User: An arginine on a helical stretch of my target faces an aspartate of my nanobody. The target is a leucine-rich repeat protein from Flavobacterium psychrophilum.

Target sequence: MTSIGFSAFKSCTSLTSVTIPNSVTAIGEFAFGECTNLNLVNCYITTPLIIDGSVFLDVRISKARLNVPVGAEIAYEAARVWNRFKTISGSLLSNHSITL

Starting nanobody: QVQLQESGGGLVQAGSSLRLACAATGSTISTYDMGWYRQAPGKQRGMVAIIFTYGTTYYADSVKGRFTISRDNAKNTVYLQMNSLKPEDTATYYCHAALDNGGTPRSSDYRYWGQGTQVTVSS

Here is the predicted structure of the unmutated complex.
Amino acid sequence: MTSIGFSAFKSCTSLTSVTIPNSVTAIGEFAFGECTNLNLVNCYITTPLIIDGSVFLDVRISKARLNVPVGAEIAYEAARVWNRFKTISGSLLSNHSITL
Amino acid sequence: QVQLQESGGGLVQAGSSLRLACAATGSTISTYDMGWYRQAPGKQRGMVAIIFTYGTTYYADSVKGRFTISRDNAKNTVYLQMNSLKPEDTATYYCHAALDNGGTPRSSDYRYWGQGTQVTVSS
């Protein structure tokens, strides 16, 4: 998966978590819009994509957790929209490493 | 903290246009999702239009094609151009800014409301 298109998961109210693989290079407008129960995002992208707030329209991301790759926290804490998440944790392992 | 002040409301005939402005002070709006909401007597406050940080717009179905939201970050101001006004558009219009704290990740939602401006559309 190299992109998540316009409104790809819009109104997926059963979606409580999402995993964004490191191969994704673009996230479209409203991609997770109205995912009102979404409270966990696991984003494997090491450099934050530039996204607009429409990606998470009506998602309470200020109450949600964002997990990012180990070492990426500072970049995500500086990235607009991504930095609205309640927590940002560098807890994700890359495809090339395993922490035991 | 953001203070929001709406202006441009008034009494107009159906089919007229109005332009609302929302001037912000206390903080720059460039990082906020800005919006216009409206509330008629006896109804819940409802979304009219949103303009997101990087310029994506979103409209209620009832105003699509007639209303246009815009922002001027240099003037720290958000506008609502309202064309082809109908009596059903009569409401108090509120400016809204949403941000979880701009420069400090993981804070609580920051949501700010203006005091409102009245728009009355007579038939």

How do they meet?

Reply: That arginine, target R84, forms a salt bridge with binder D33. CDR1 reaches target R80, CDR2 covers target F30 and D52, and CDR3 extends to target I88. Numbering is sequential along each chain, not an antibody scheme. Every structure and outcome here is predicted by a model, not measured. Each variant is compared with the reference, the best design so far.

User: What does A98E do to the nanobody?

Reply: A98, in CDR3, only grazes target R84. The swap is predicted to destabilize the complex, and no reliable pose emerges. Glutamate might seem to suit an arginine neighbor, so the contacts leave this unexplained.

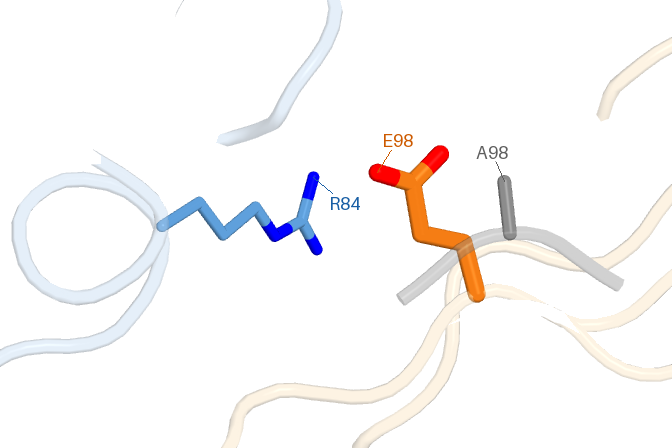
A98E beside target R84, with the old side chain gray, the new one orange and the target blue. In every panel, a dashed line is a polar contact in that particular model; some don't hold up in repeat predictions, and the text doesn't count them.

User: And R106L?

Reply: R106, in CDR3, lies against target F85, K86, T87 and I88. The modelled interface deteriorates sharply, leaving the pose uncertain. Leucine probably lacks the reach and polar tip this stretch favors.

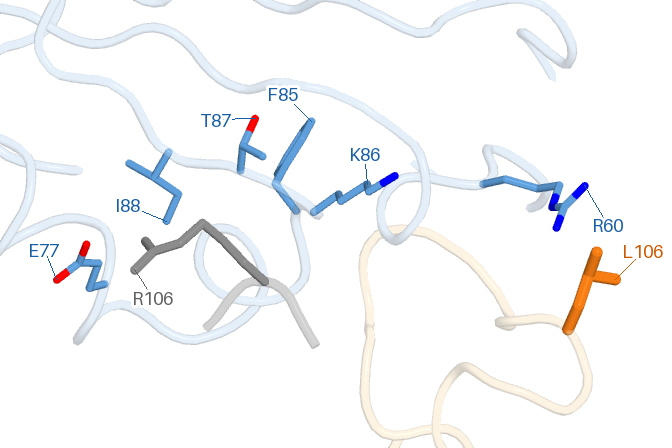
R106L laid onto the earlier pose, near target F85 through I88.

User: What about F52H?

Reply: This CDR2 phenylalanine rests on target F30, D52, G53, S54 and L57. Histidine is predicted to be very damaging, with no dependable binding mode. Its smaller, more polar ring likely suits the hydrophobic F30 and L57 poorly.

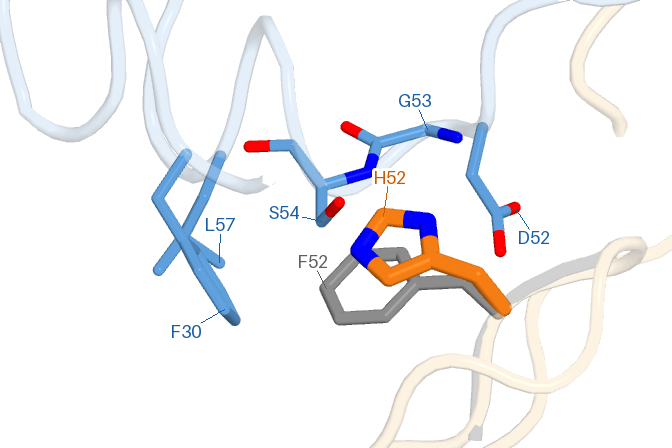
F52H laid onto the earlier pose, near target F30, D52 and L57.

User: How does T56V fare?

Reply: T56, in CDR2, contacts target E29, F30 and S54, and hydrogen bonds to target D52 through both backbone and side chain. The modelled interaction gets much weaker, and the nanobody has no clear placement. Valine has a similar shape but no hydroxyl, which suggests that the side-chain bond matters.

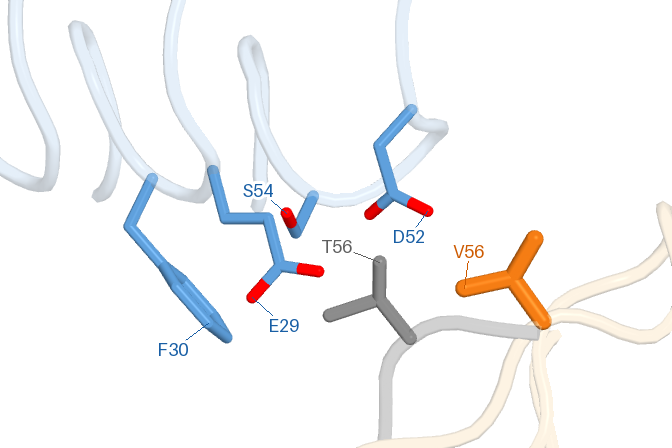
T56V with target E29, F30, D52 and S54.

User: What happens with T31N?

Reply: T31, in CDR1, leans on target R80 and makes a backbone hydrogen bond to target R84. The predicted effect is neutral. Asparagine keeps both contacts and adds a hydrogen bond to R80, while binder S30 loses its own, perhaps an even trade. The swap is not kept.

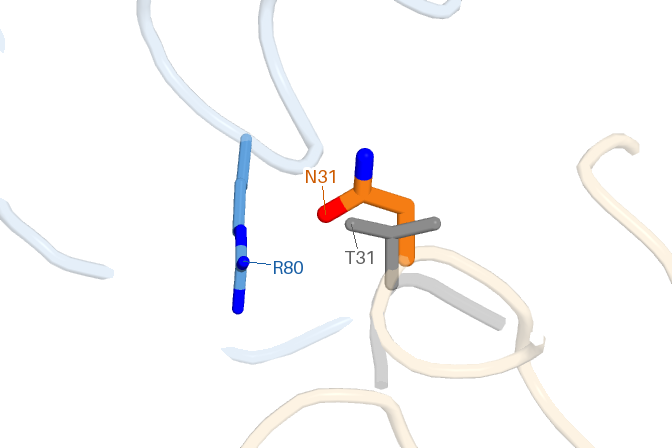
T31N beside target R80.

User: Suppose T57I and A98E come together?

Reply: T57, in CDR2, only brushes target F30, as A98 does target R84. The pair is predicted to stabilize the complex and becomes the reference. Both new residues remain marginal contacts, but binder framework residue M47 now meets target L57 and D58. Binder T31 moves its backbone bond from target R84 to R80, replacing the one from binder S30, and binder D33 no longer crowds the like-charged target D52. A subtle repositioning may be responsible. T57I is untested alone, so the credit goes to the pair.

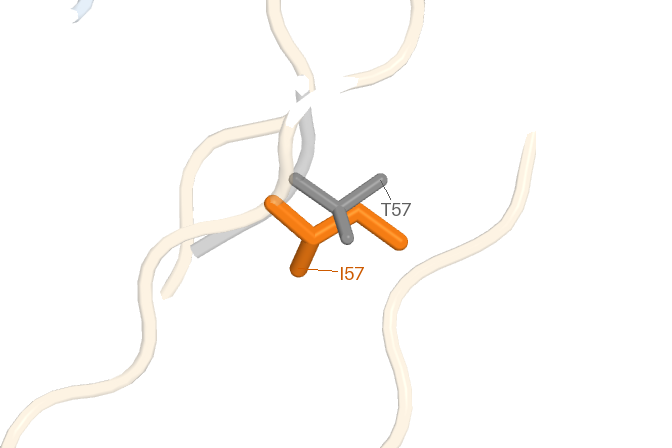
T57I, with no target residue close enough to draw.

User: What does L99D change?

Reply: L99, in CDR3, has scant contact with target R84. The swap is predicted to be tolerated, without gain, and is not kept. D99 makes a backbone hydrogen bond to R84, possibly offset by binder R106 slipping off target I88.

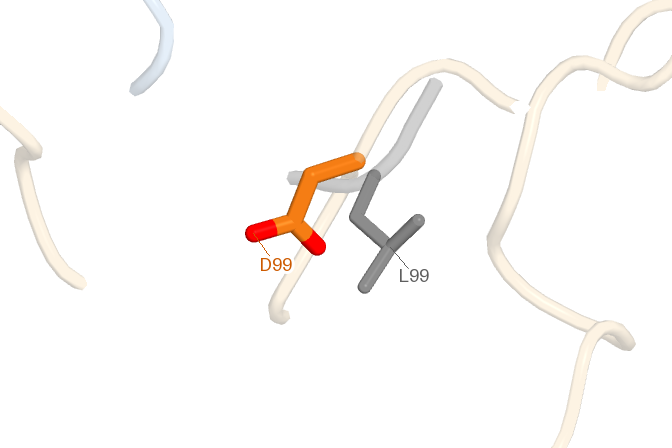
L99D, with no target residue close enough to draw.

User: And Y110E?

Reply: Y110, in CDR3, sits against target S62. The predicted effect is strongly negative. Glutamate hardly reaches S62 and the pose shifts: binder Y37 engages target D58, while binder F52 leaves target L57 and binder T31 releases target R80. The added negative charge may favor a poorer orientation.

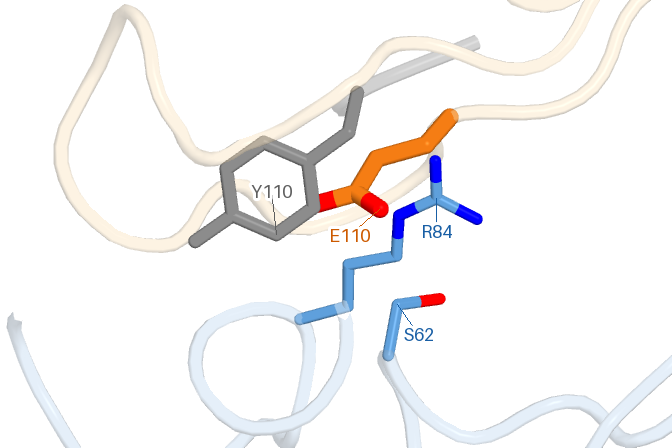
Y110E with target S62 and R84.

User: How about D100L?

Reply: D100, in CDR3, forms salt bridges with target R80 and R84, touches target N83 and hydrogen bonds to the backbone of target V81. Leucine is predicted to destabilize the complex severely, and no trustworthy pose remains. The two arginines probably need that carboxylate to balance their charge.

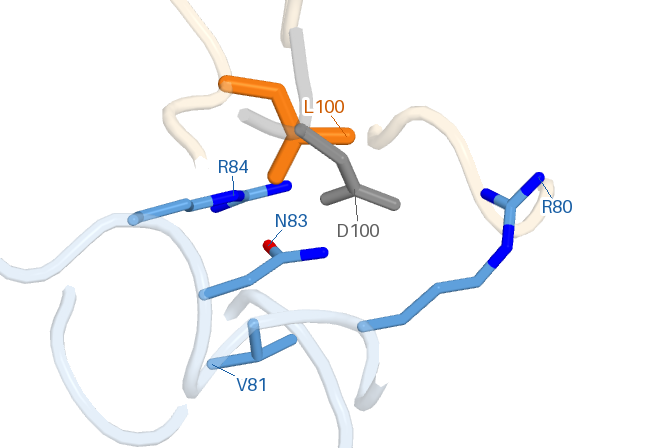
D100L with target R80, V81, N83 and R84.

User: What does L99E give?

Reply: L99 still just skims target R84. The modelled interface is essentially unchanged, so leucine stays. Glutamate is equally peripheral, though binder N101 now touches target N83. This side chain seems to matter little.

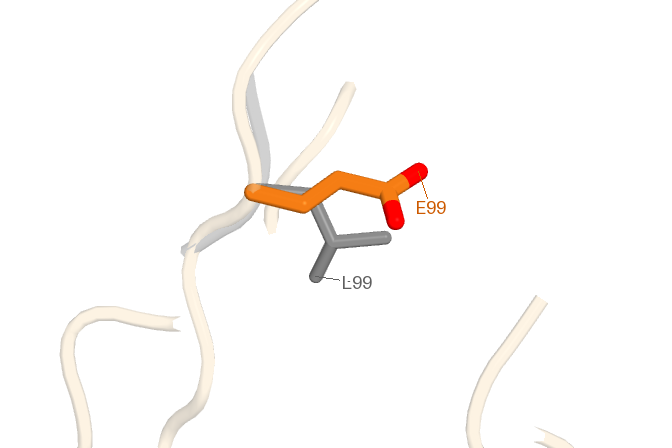
L99E, with no target residue close enough to draw.

User: And E98R?

Reply: E98 lies at the fringe of target R84. The modelled interaction gets far weaker, with no settled pose. A long cation here plausibly crowds and repels R84.

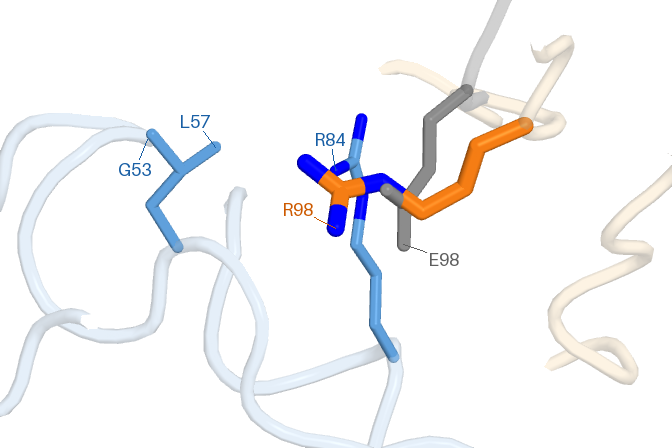
E98R with target G53, L57 and R84.

User: What is the outcome of Y54D?

Reply: Y54, in CDR2, covers target I50, I51 and D52. Aspartate is predicted to be highly damaging, and the model cannot place the nanobody with confidence. Repulsion from target D52 is a likely cause.

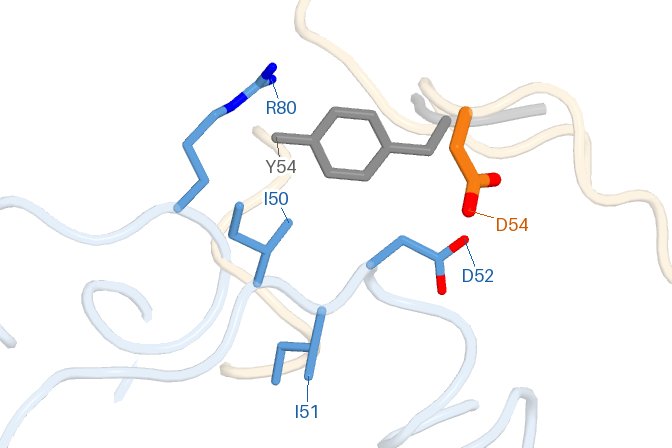
Y54D laid onto the earlier pose, near target I50, I51, D52 and R80.

User: And Y54F?

Reply: Starting from the same tyrosine contacts, the predicted effect is negligible, and the reference stands. Phenylalanine covers the same target residues, and binder M47 also reaches target E34. The tyrosine hydroxyl appears dispensable.

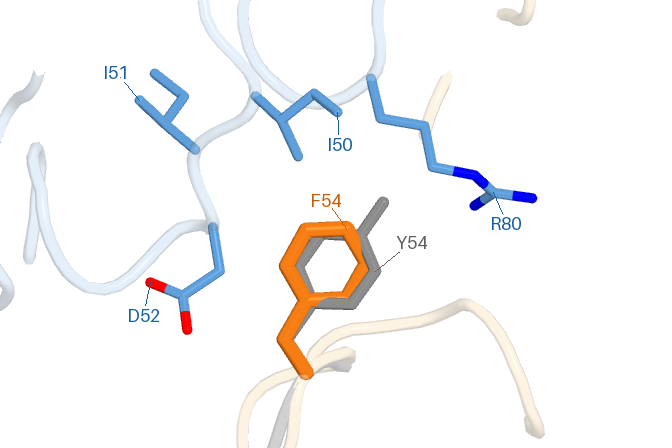
Y54F with target I50, I51, D52 and R80.

User: What about R106W?

Reply: R106 now hydrogen bonds to the backbone of target N83 and F85 and lies along target N83 and I88. The modelled interface deteriorates badly, with no convincing pose. Like leucine, tryptophan presumably cannot reproduce the guanidinium group's bonds to backbone carbonyls.

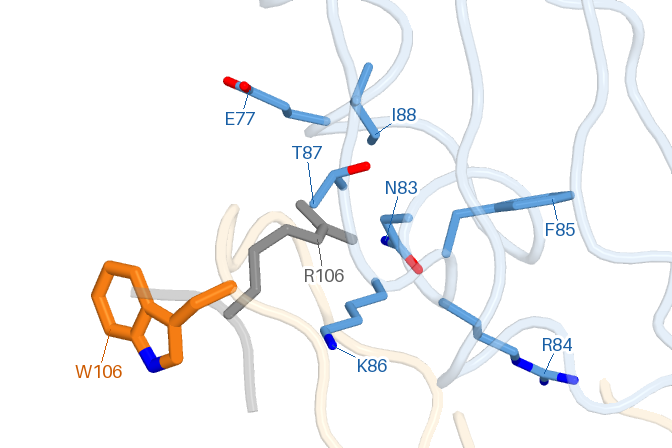
R106W with target E77 and N83 through I88.

User: How does Y110R compare?

Reply: The tyrosine rests on target S62. Arginine is predicted to be advantageous, giving a new reference. It makes no steady target contact, so the contacts do not explain the gain. Given the glutamate result, charge may play a part.

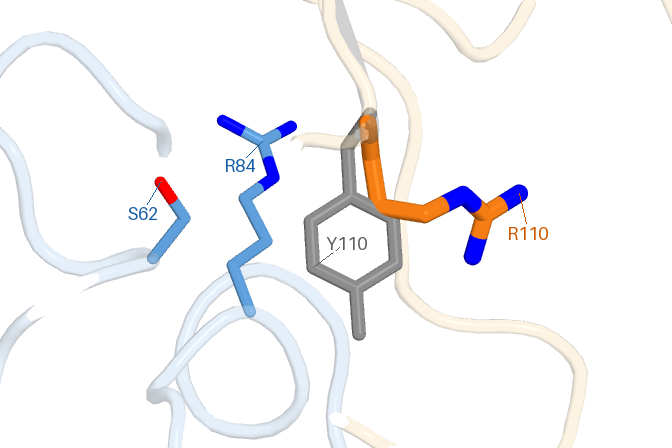
Y110R with target S62 and R84.

User: What if T31W is combined with R106I?

Reply: T31 has a backbone bond to target R80, and R106 holds the backbone of target N83 and F85. The modelled interaction gets weaker. W31 has no lasting contact, and I106 only grazes target N83, R84 and F85. Nearby contacts shuffle, with binder D100 leaving target N83. Losing R106 fits the earlier results, but the two swaps cannot be separated.

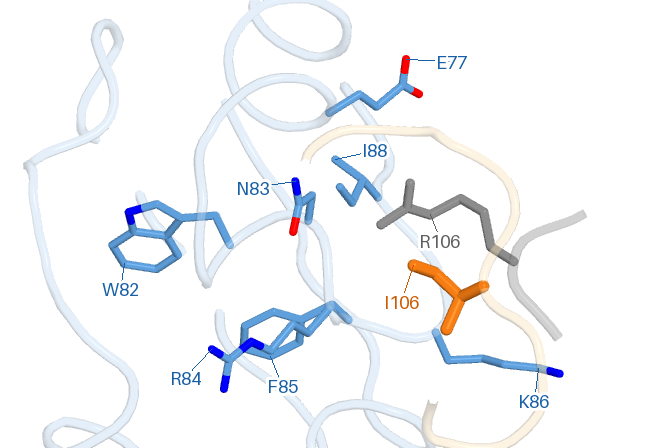
R106I with target E77, W82 through K86, and I88.

User: And T31N on the current reference?

Reply: T31 again starts with its backbone bond to target R80. This time the modelled interface improves, and the variant becomes the reference. N31 itself has no steady contact, but CDR3 gains some: E98 forms a salt bridge with target R84, G103 bonds backbone to backbone with target A78, and R110 hydrogen bonds to target N83. Binder F52, T53 and D100 lose contacts with target L57, R80 and V81, respectively. The benefit looks indirect and dependent on the intervening swaps.

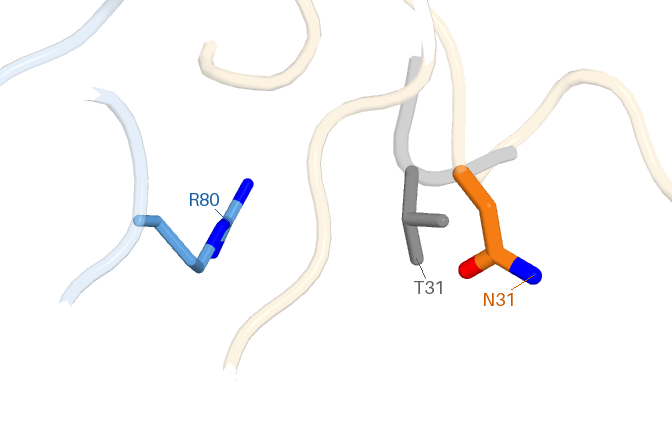
T31N beside target R80.

User: What does Y54S do?

Reply: Y54 still lies over target I50, I51 and D52. The predicted effect is positive, and this becomes the reference. Serine trades that packing for a hydrogen bond to target D52, while binder M47 gains target E34 and binder T56 and D100 each lose some packing. The ring is apparently optional, and a neutral donor likely suits D52 where aspartate's charge does not.

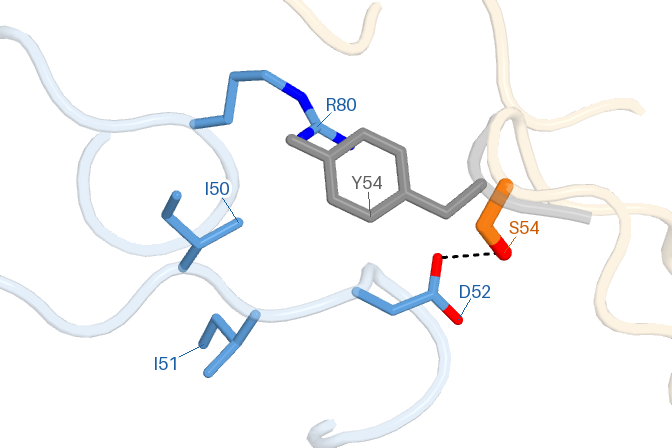
Y54S with target I50, I51, D52 and R80.

User: And T104V?

Reply: T104, in CDR3, touches target A78. Valine is predicted to be tolerated but brings no gain, so it is not kept. It contacts target E77 and A78, suggesting that shape counts for more than the hydroxyl here.

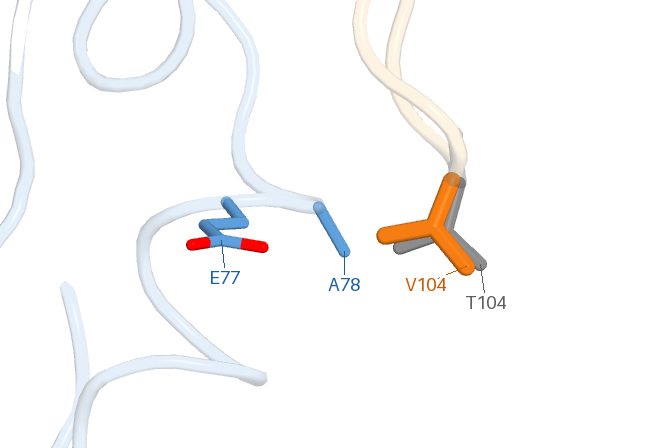
T104V with target E77 and A78.

User: Which design comes out best overall?

Reply: The one carrying T31N, Y54S, T57I, A98E and Y110R. Its predicted complex is far more favorable than the starting one, with a confidently modelled interface.

Final nanobody: QVQLQESGGGLVQAGSSLRLACAATGSTISNYDMGWYRQAPGKQRGMVAIIFTSGTIYYADSVKGRFTISRDNAKNTVYLQMNSLKPEDTATYYCHAELDNGGTPRSSDRRYWGQGTQVTVSS

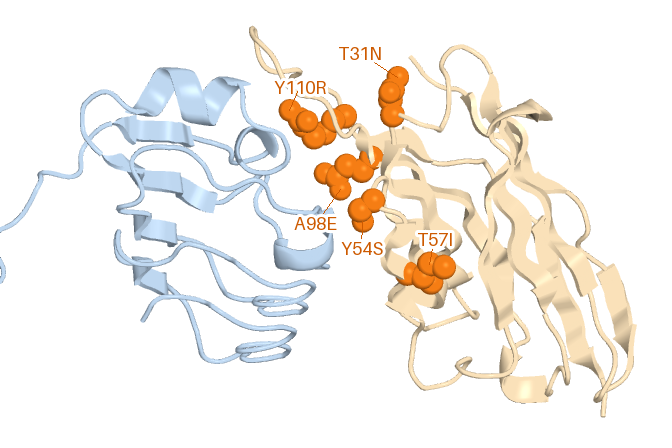
The whole final complex, with the target pale blue, the binder pale orange and the changed side chains as orange spheres.

User: So what does this target want from a binder?

Reply: The predictions favor carboxylates facing target R80 and R84: binder D100 bridges both, while D33 and, in the right background, E98 pair with R84. They favor arginine at binder 106, bonding to the target backbone at N83, F85 and K86. In CDR2, they favor a hydrophobic ring at 52 against target F30, serine at 54 for target D52, and a hydroxyl at 56, which ends up bonded to target E29. Binder positions 99 and 104 look more forgiving.

They disfavor negative charge at binder 54 or 110, arginine at 98, histidine at 52, and nonpolar replacements for T56, D100 or R106. Swaps at 31 and 98 depend on the surrounding sequence, so they are best judged in combination.